Designing a nanobody against a Verrucomicrobiaceae lipoprotein

The target was a lipoprotein from Verrucomicrobiaceae, or possibly one domain of it, and the binder was a nanobody of 119 residues.

Target sequence: MKSLPLLALASLLLCSCSGTHSTIRDGYAYQMTEDQAGTLVDTVIRSNIVNDRMLPGSKLVASGYDRAMTDTQTYTATAVAVPRLNAYGFEVQHEGTMFNGPTKAKHIFATLNERAALVGPRVSVK

Starting nanobody: QVKLEESGGGLVQAGRSLRLSCAASEHLSRFGYMGWFRQAPGKERESVAVIEVSSGSTSYADSVKGRFTISRDNAKKTLYLQMNSLKPEDTAVYYCAALSRDFSDSVSWGQGTQVTVSS

Modelled complex:
């Protein structure tokens, strides 16, 4: 069964398709309050949306979109609670065109983690 | 742009102490959060000690609790890291960092200071 290199090629082909969905997260969280986590996801999404086009969300979920001509790219950041550690991890989702969307989602995720590391200690969720 | 400059690093024997300093170009009250990070060769940068500037609340990585102390002198615009009972695994480049209280700016980083702990 050596057809799994085909699955790796399918992953590369998905990177070249129009319209993508991506989810970025890791196994880390940062000790902070709910208010800090909520402000962080809102602020980072807001600073990464060119026209400040925020979508309705919740305290721990911030979404916004960019629009260029007929293309819409949506970015969602979620602060995921880890109550036993008094901590929050982050998840970033992207939906829209493929070229700069996944790269921007990676940037948003890296920005969240870099700033969160100044708010509180990083802990492993496992 | 805010400038952060670390000093106080060097070569030290295990069990000894060092004090790192981070001089800021602005008053520390302009930041929401400040902290010390370290990066050992081949490893990711990790937070060591952080302080919320307005409250003075501090947090430490488990690996340094009880040995390292973060503090500040507002008049000197300086953040400190007192490192006691140093171990060879504390060997790293140490960075000072700052973040605005509303999270609106990117993290400001110093250039780093090398700490080497010999066994």
């Amino acid at each position: 069964m050596k057809s799994l290199p085909l699955l790796a090629l399918a992953s590369l082909l998905l990177c070249s398709c129009s319209g993508t969905h991506s989810t970025i997260r890791d196994g880390y969280a940062y000790q902070m309050t709910e208010d800090q986590a909520g402000t962080l996801v809102d602020t980072v999404i807001r600073s990464n949306i060119v026209n400040d086009r925020m979508l309705p969300g919740s305290k721990l979920v911030a979404s916004g979109y960019d629009r260029a001509m007929t293309d819409t790219q949506t970015y969602t950041a979620t602060a995921v609670a880890v109550p036993r550690l008094n901590a929050y991890g982050f998840e970033v989702q992207h939906e829209g065109t493929m070229f700069n969307g996944p790269t921007k989602a990676k940037h948003i995720f890296a920005t969240l983690n870099e700033r969160a590391a100044l708010v509180g200690p990083r802990v492993s969720v496992k | 742009q805010v400038k952060l400059e670390e000093s106080g690093g060097g070569l030290v024997q295990a069990g000894r102490s060092l004090r790192l300093s981070c001089a800021a170009s602005e008053h520390l009250s302009r930041f929401g959060y400040m902290g010390w990070f370290r990066q050992a060769p081949g490893k990711e940068r990790e937070s060591v000690a952080v302080i919320e500037v307005s409250s003075g609340s501090t947090s430490y990585a488990d690996s340094v609790k009880g040995r390292f102390t973060i503090s500040r002198d507002n008049a000197k615009k300086t953040l400190y890291l007192q490192m006691n009972s140093l171990k060879p695994e504390d060997t790293a480049v140490y960075y000072c960092a700052a973040l605005s209280r509303d999270f609106s700016d990117s993290v400001s980083w110093g250039q780093g200071t090398q700490v080497t702990v010999s066994s």

Residues are numbered sequentially along each chain, not by an antibody scheme. The site on the target was mostly helical, comprising Q36, T39, L40 and T43 in one stretch and E114, R115, A117, L118 and V119 in another, followed by loop residues G120 and P121. All structures and binding outcomes here were computed predictions, not measurements.

The nanobody met the target with its binding loops, using Y33 in CDR1, V50 and S59 in CDR2, and A97, L99, F103, D105 and V107 in CDR3. Its framework contributed F37, E44 and W109. Each variant was made from the best design so far, called the baseline, and compared with it.

The first variant, S104L, replaced a CDR3 serine that had no stable contact with the target. The model said that it weakened the interface. The new leucine lay against target T43, so the contacts did not explain the loss.

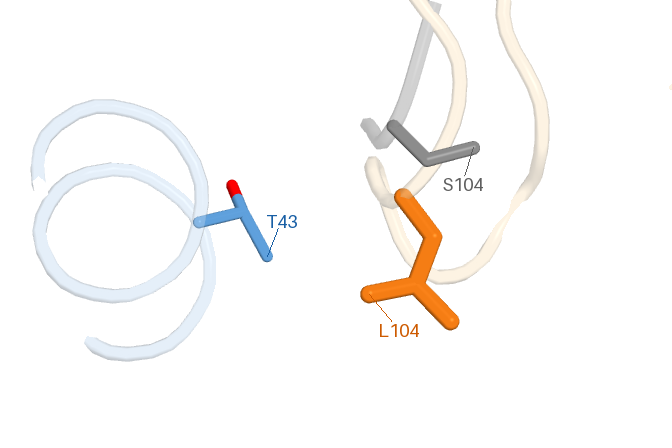
S104L beside target T43, with the old side chain in gray, the new one in orange and the target in blue. Here and below, any dashes link polar atoms that lie close in one sampled model; some don't hold up in repeat predictions, and the text doesn't count them.

Y33W and F103L came together. Binder Y33 had hydrogen-bonded to target Q36 and rested on L118 and V119, while binder F103 had covered target T39, L40, T43 and V119 and made a backbone hydrogen bond to R115. The pair left the predicted hold far looser than the baseline's. The model found no reliable placement for the nanobody. Enlarging one aromatic side chain or removing the other could each have spoiled the fit.

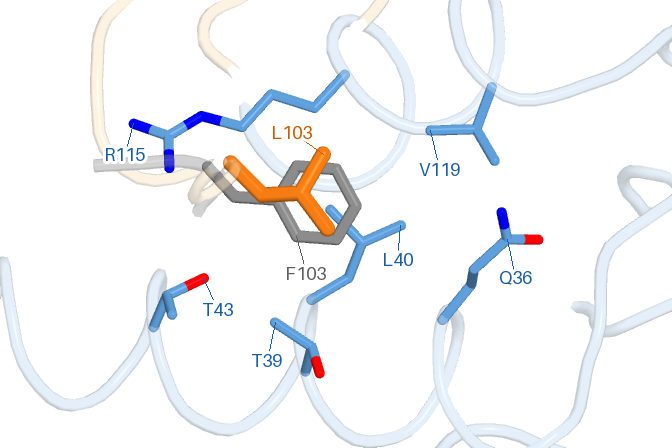
F103L with target Q36, T39, L40, T43, R115 and V119.

Y33N changed the same tyrosine, and was paired with D105L, at a CDR3 aspartate with a backbone hydrogen bond to target R115. After these mutations, the binder was predicted to hold on more loosely than the baseline. Binder N33 hydrogen-bonded to the backbone of target L118 and V119, and binder L105 leaned on target Q36, T39 and L40. Elsewhere, binder S59, L99 and F103 lost contact with target P121, R115 and T39, respectively. The new interactions apparently did not repay the lost packing.

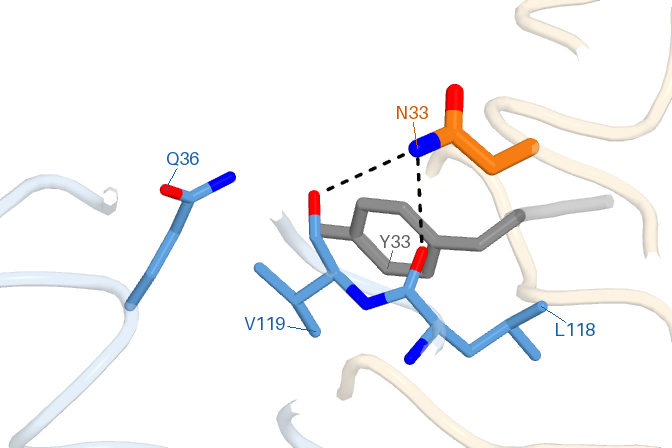
Y33N with target Q36, L118 and V119.

L99R and D105F replaced a CDR3 leucine lying against target R115 and L118, along with the aspartate bonded to R115. The mutations severely compromised predicted affinity, and no dependable complex emerged. An arginine beside target R115 might have been repelled, although the bulky phenylalanine could also have been responsible.

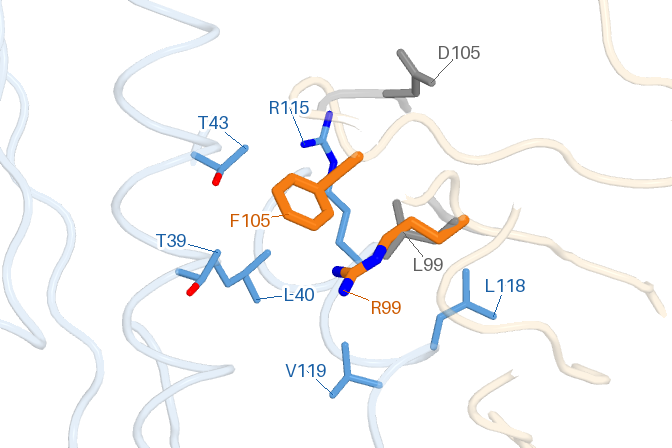
L99R and D105F laid onto the baseline pose, near target T39, L40, T43, R115, L118 and V119.

F103T exchanged the ring that spanned the target's helical stretches, and S106G changed a serine that only grazed target R115. The binder bearing both was expected to stick far worse than the baseline. It could not be placed with confidence. Threonine probably covered too little surface, and glycine may have made CDR3 more flexible.

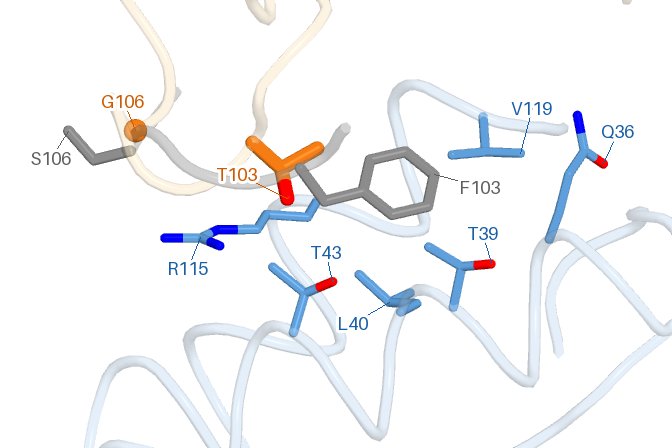
F103T and S106G laid onto the baseline pose, near target T39, L40, T43, R115 and V119.

G56D altered a CDR2 glycine with no lasting target contact. In comparison to the baseline, this binder showed essentially no change in predicted affinity. The aspartate found no partner either, which probably explained why its charge was tolerated. It was not carried forward.

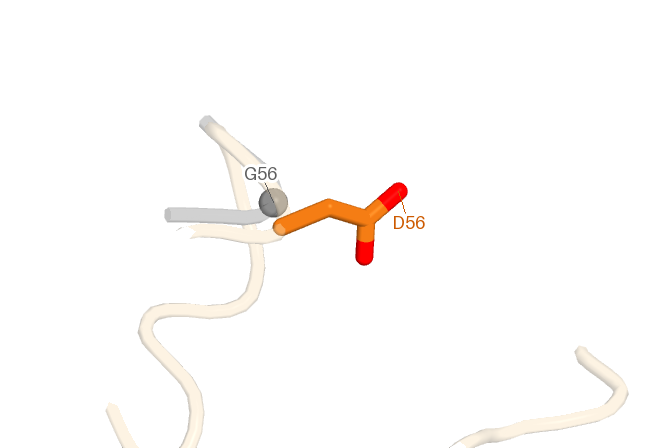
G56D, with no target residue close enough to be drawn.

L99Y changed only the leucine that lay against target R115 and L118. The model said that it greatly weakened the interface, and gave no trustworthy bound arrangement. This suggested that the position depended on leucine's particular size and shape, which a long, rigid ring with a polar tip could not reproduce.

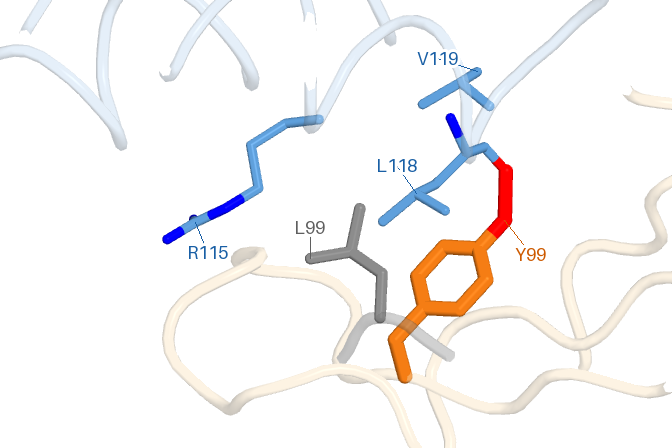
L99Y with target R115, L118 and V119.

S106A removed the hydroxyl from the serine at the edge of target R115. It left the modelled hold about as it was. Alanine brushed R115 just as lightly, so the hydroxyl seemed to contribute little. The starting design remained the baseline.

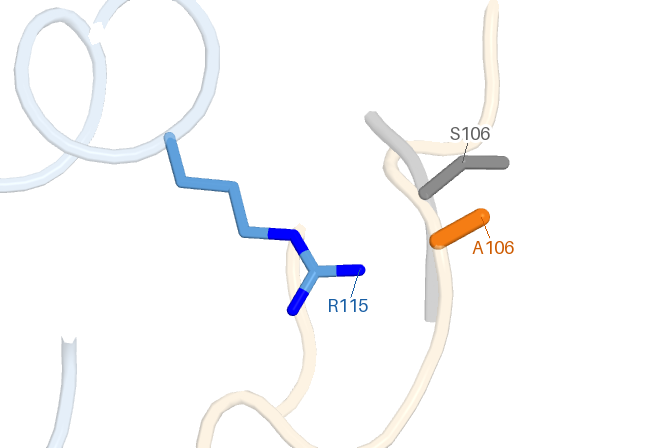
S106A beside target R115.

Y33S and L99N replaced binder residues that both rested on target L118, with the tyrosine also reaching Q36 and V119 and the leucine R115. After these mutations, the binder was predicted to hold on far more loosely than the baseline. No convincing complex was found. Small polar side chains probably could not supply the nonpolar cover that target L118 had received.

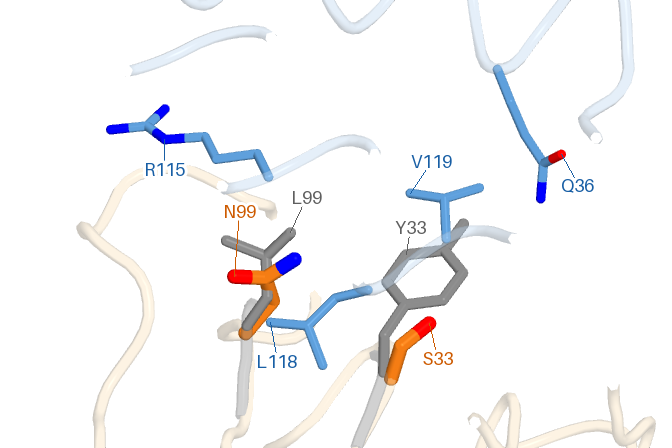
Y33S and L99N laid onto the baseline pose, near target Q36, R115, L118 and V119.

F103D changed only the phenylalanine over target T39, L40, T43 and V119. The mutation sharply compromised computed affinity, and the binder's placement became uncertain. Aspartate lacks the ring's broad surface, and stripping water from its charge is costly, so it was probably a poor match for this largely nonpolar patch.

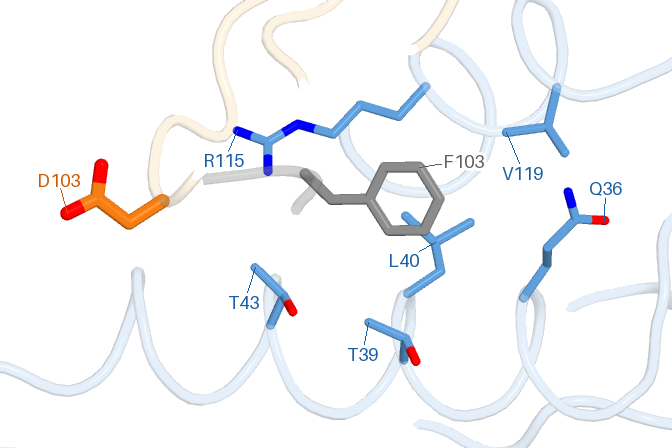
F103D with target Q36, T39, L40, T43, R115 and V119.

Y33R replaced the tyrosine that linked target Q36 with L118 and V119. The binder bearing it was expected to stick worse than the baseline. Arginine still lay along target L118 and V119 and hydrogen-bonded to the V119 backbone, but the bond to Q36 disappeared, and binder F103 lost touch with target T43. Tyrosine seemed better shaped to provide packing while also reaching Q36.

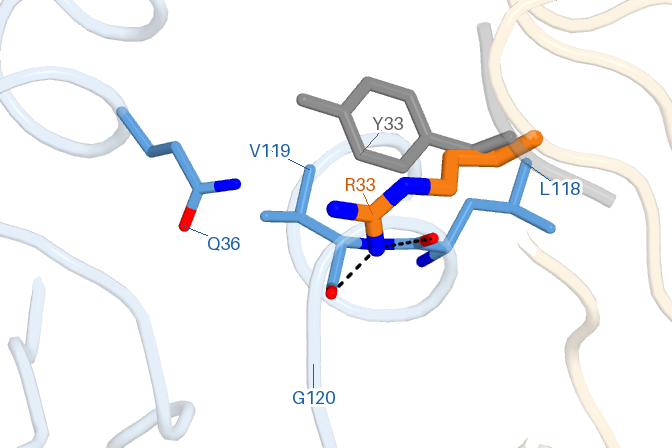
Y33R with target Q36, L118, V119 and G120.

L99W, at the leucine against target R115 and L118, was combined with S104L, at the serine without a regular partner. In comparison to the baseline, this binder showed a large loss of predicted affinity. The model could not settle on a bound position. S104L alone had cost less, which suggested that the bulky tryptophan added harm of its own.

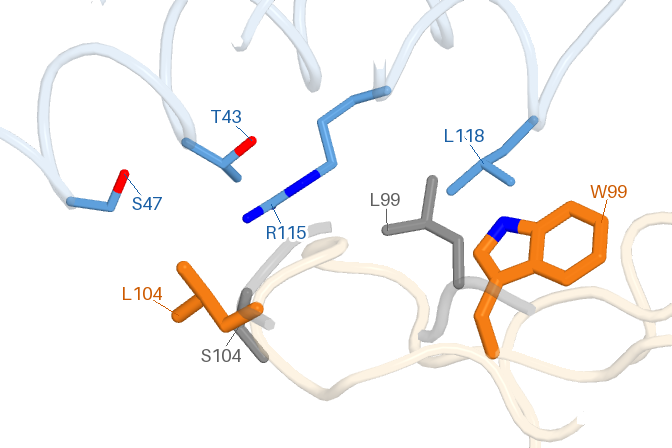
L99W and S104L with target T43, S47, R115 and L118.

L99V and F103W shortened that same leucine and enlarged the ring over target T39, L40, T43 and V119. The model said that they weakened the interface. Binder V99 kept target L118 but no longer reached R115. Binder W103 lay against target L40, T43, R115 and V119 and retained the backbone hydrogen bond, but gave up T39. Binder A97 also lost target L118. Keeping an aliphatic and an aromatic residue apparently preserved the binding mode, though with a poorer fit.

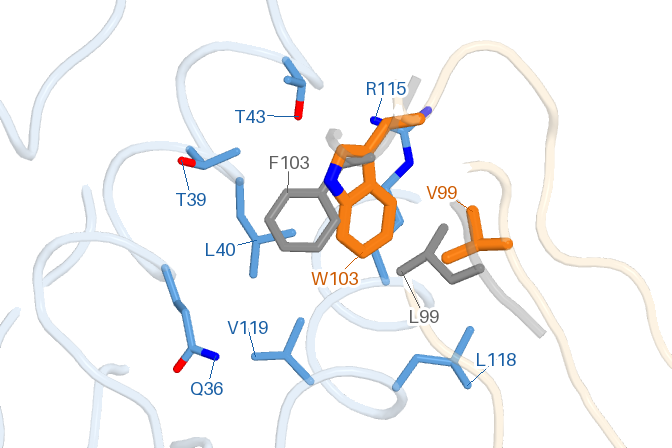
L99V and F103W with target T39, L40, T43, R115, L118 and V119.

V50A trimmed a CDR2 valine that touched target L118. It left the predicted hold tighter than the baseline's. Alanine still touched L118, while binder F37 traded contact with target A117 for E114. Binder F103 lost its backbone hydrogen bond to target R115, and binder V107 lost target E114. The smaller side chain may have let the nanobody settle more comfortably around L118, although the contacts alone did not account for the gain. The V50A design became the baseline.

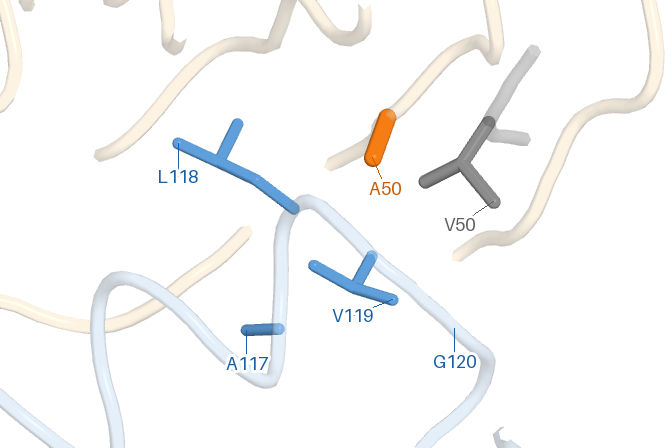
V50A with target A117, L118, V119 and G120.

On this background, A97V enlarged a CDR3 alanine that also touched target L118. The mutation badly compromised predicted affinity, leaving no credible docked structure. Valine branches close to the backbone, and there was probably no room for its extra methyl groups.

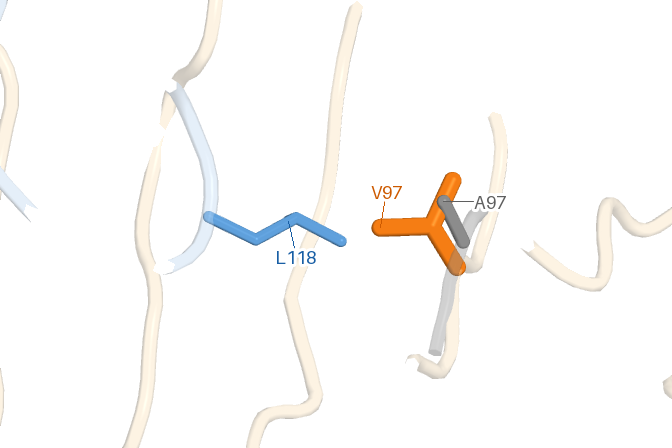
A97V beside target L118.

A97I changed the same alanine against target L118, and S106G changed the serine skimming target R115. The binder bearing both was expected to stick far worse than the baseline. Its position on the target was unresolved. Crowding by isoleucine would agree with the valine result, although a contribution from glycine could not be excluded.

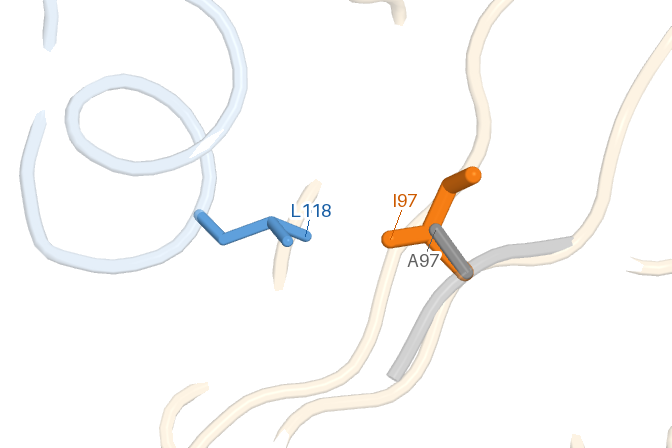
A97I laid onto the baseline pose, beside target L118.

M34L altered a CDR1 methionine in marginal contact with target L118, and L99I altered the leucine against target R115 and L118. In comparison to the baseline, this binder showed a large loss of computed affinity. There was no reliable complex to inspect. Isoleucine matches leucine in size but branches nearer the backbone, so shape may have mattered, though this variant did not separate the mutations.

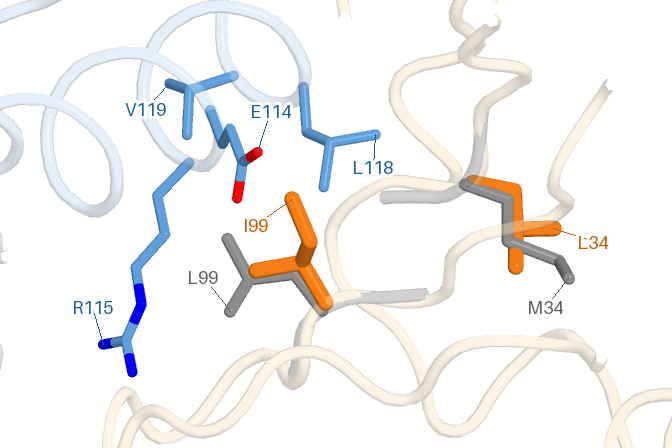
L99I and M34L laid onto the baseline pose, near target E114, R115, L118 and V119.

M34L was then paired with V107I, at a CDR3 valine resting on target R115 and L118. The model said that the pair strengthened the interface, and both mutations were kept. Binder L34 remained at the fringe of target L118, while binder I107 kept the valine's contacts and also reached target E114. That added reach was a plausible reason for the gain, but neither mutation was tested alone. The tolerance of M34L here also pointed to L99I as the likelier cause of the preceding loss.

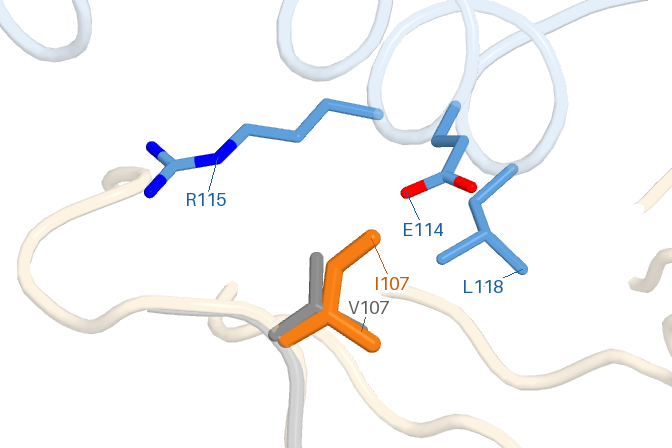
V107I with target E114, R115 and L118.

The best design overall therefore carried M34L, V50A and V107I. Its predicted binding was far better than that of the starting nanobody, and its interface was modelled with moderate confidence.

Final nanobody: QVKLEESGGGLVQAGRSLRLSCAASEHLSRFGYLGWFRQAPGKERESVAAIEVSSGSTSYADSVKGRFTISRDNAKKTLYLQMNSLKPEDTAVYYCAALSRDFSDSISWGQGTQVTVSS

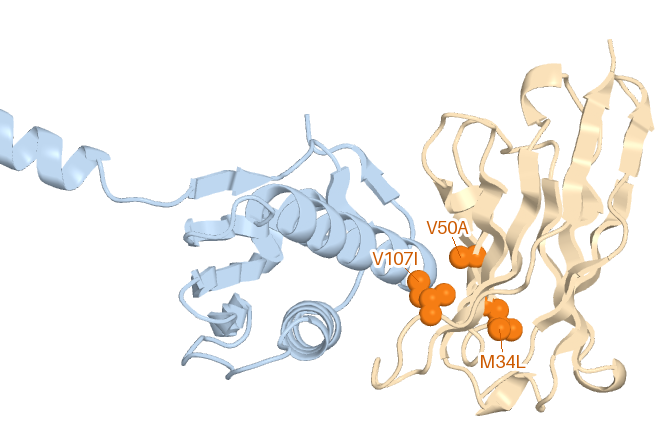
The final complex, with the target in pale blue, the binder in pale orange and the side chains that differ from the start as orange spheres.

Taken together, the predictions favored a closely fitted nonpolar cradle for target L118, built from binder Y33, F37, A50, A97, L99 and I107. Within it, they favored small alanines at 50 and 97, leucine at 99, and tyrosine at 33, which also hydrogen-bonded to target Q36. At binder position 103 they favored phenylalanine, whose ring in the final model spanned target Q36, T39, L40, T43 and V119. Isoleucine at 107, accompanied by leucine at 34, suited the edge by target E114, where binder F37 and W109 also made contact and binder R45 formed a salt bridge.

The predictions argued against adding bulk at binder position 97, placing leucine at 104, or replacing Y33, L99 or F103, although many of those replacements were tested only in pairs. The peripheral mutations G56D and S106A made little difference. An added contact did not guarantee better predicted binding, and what seemed to matter most was how well each side chain's size and shape fitted around target L118 and the neighboring helical patch.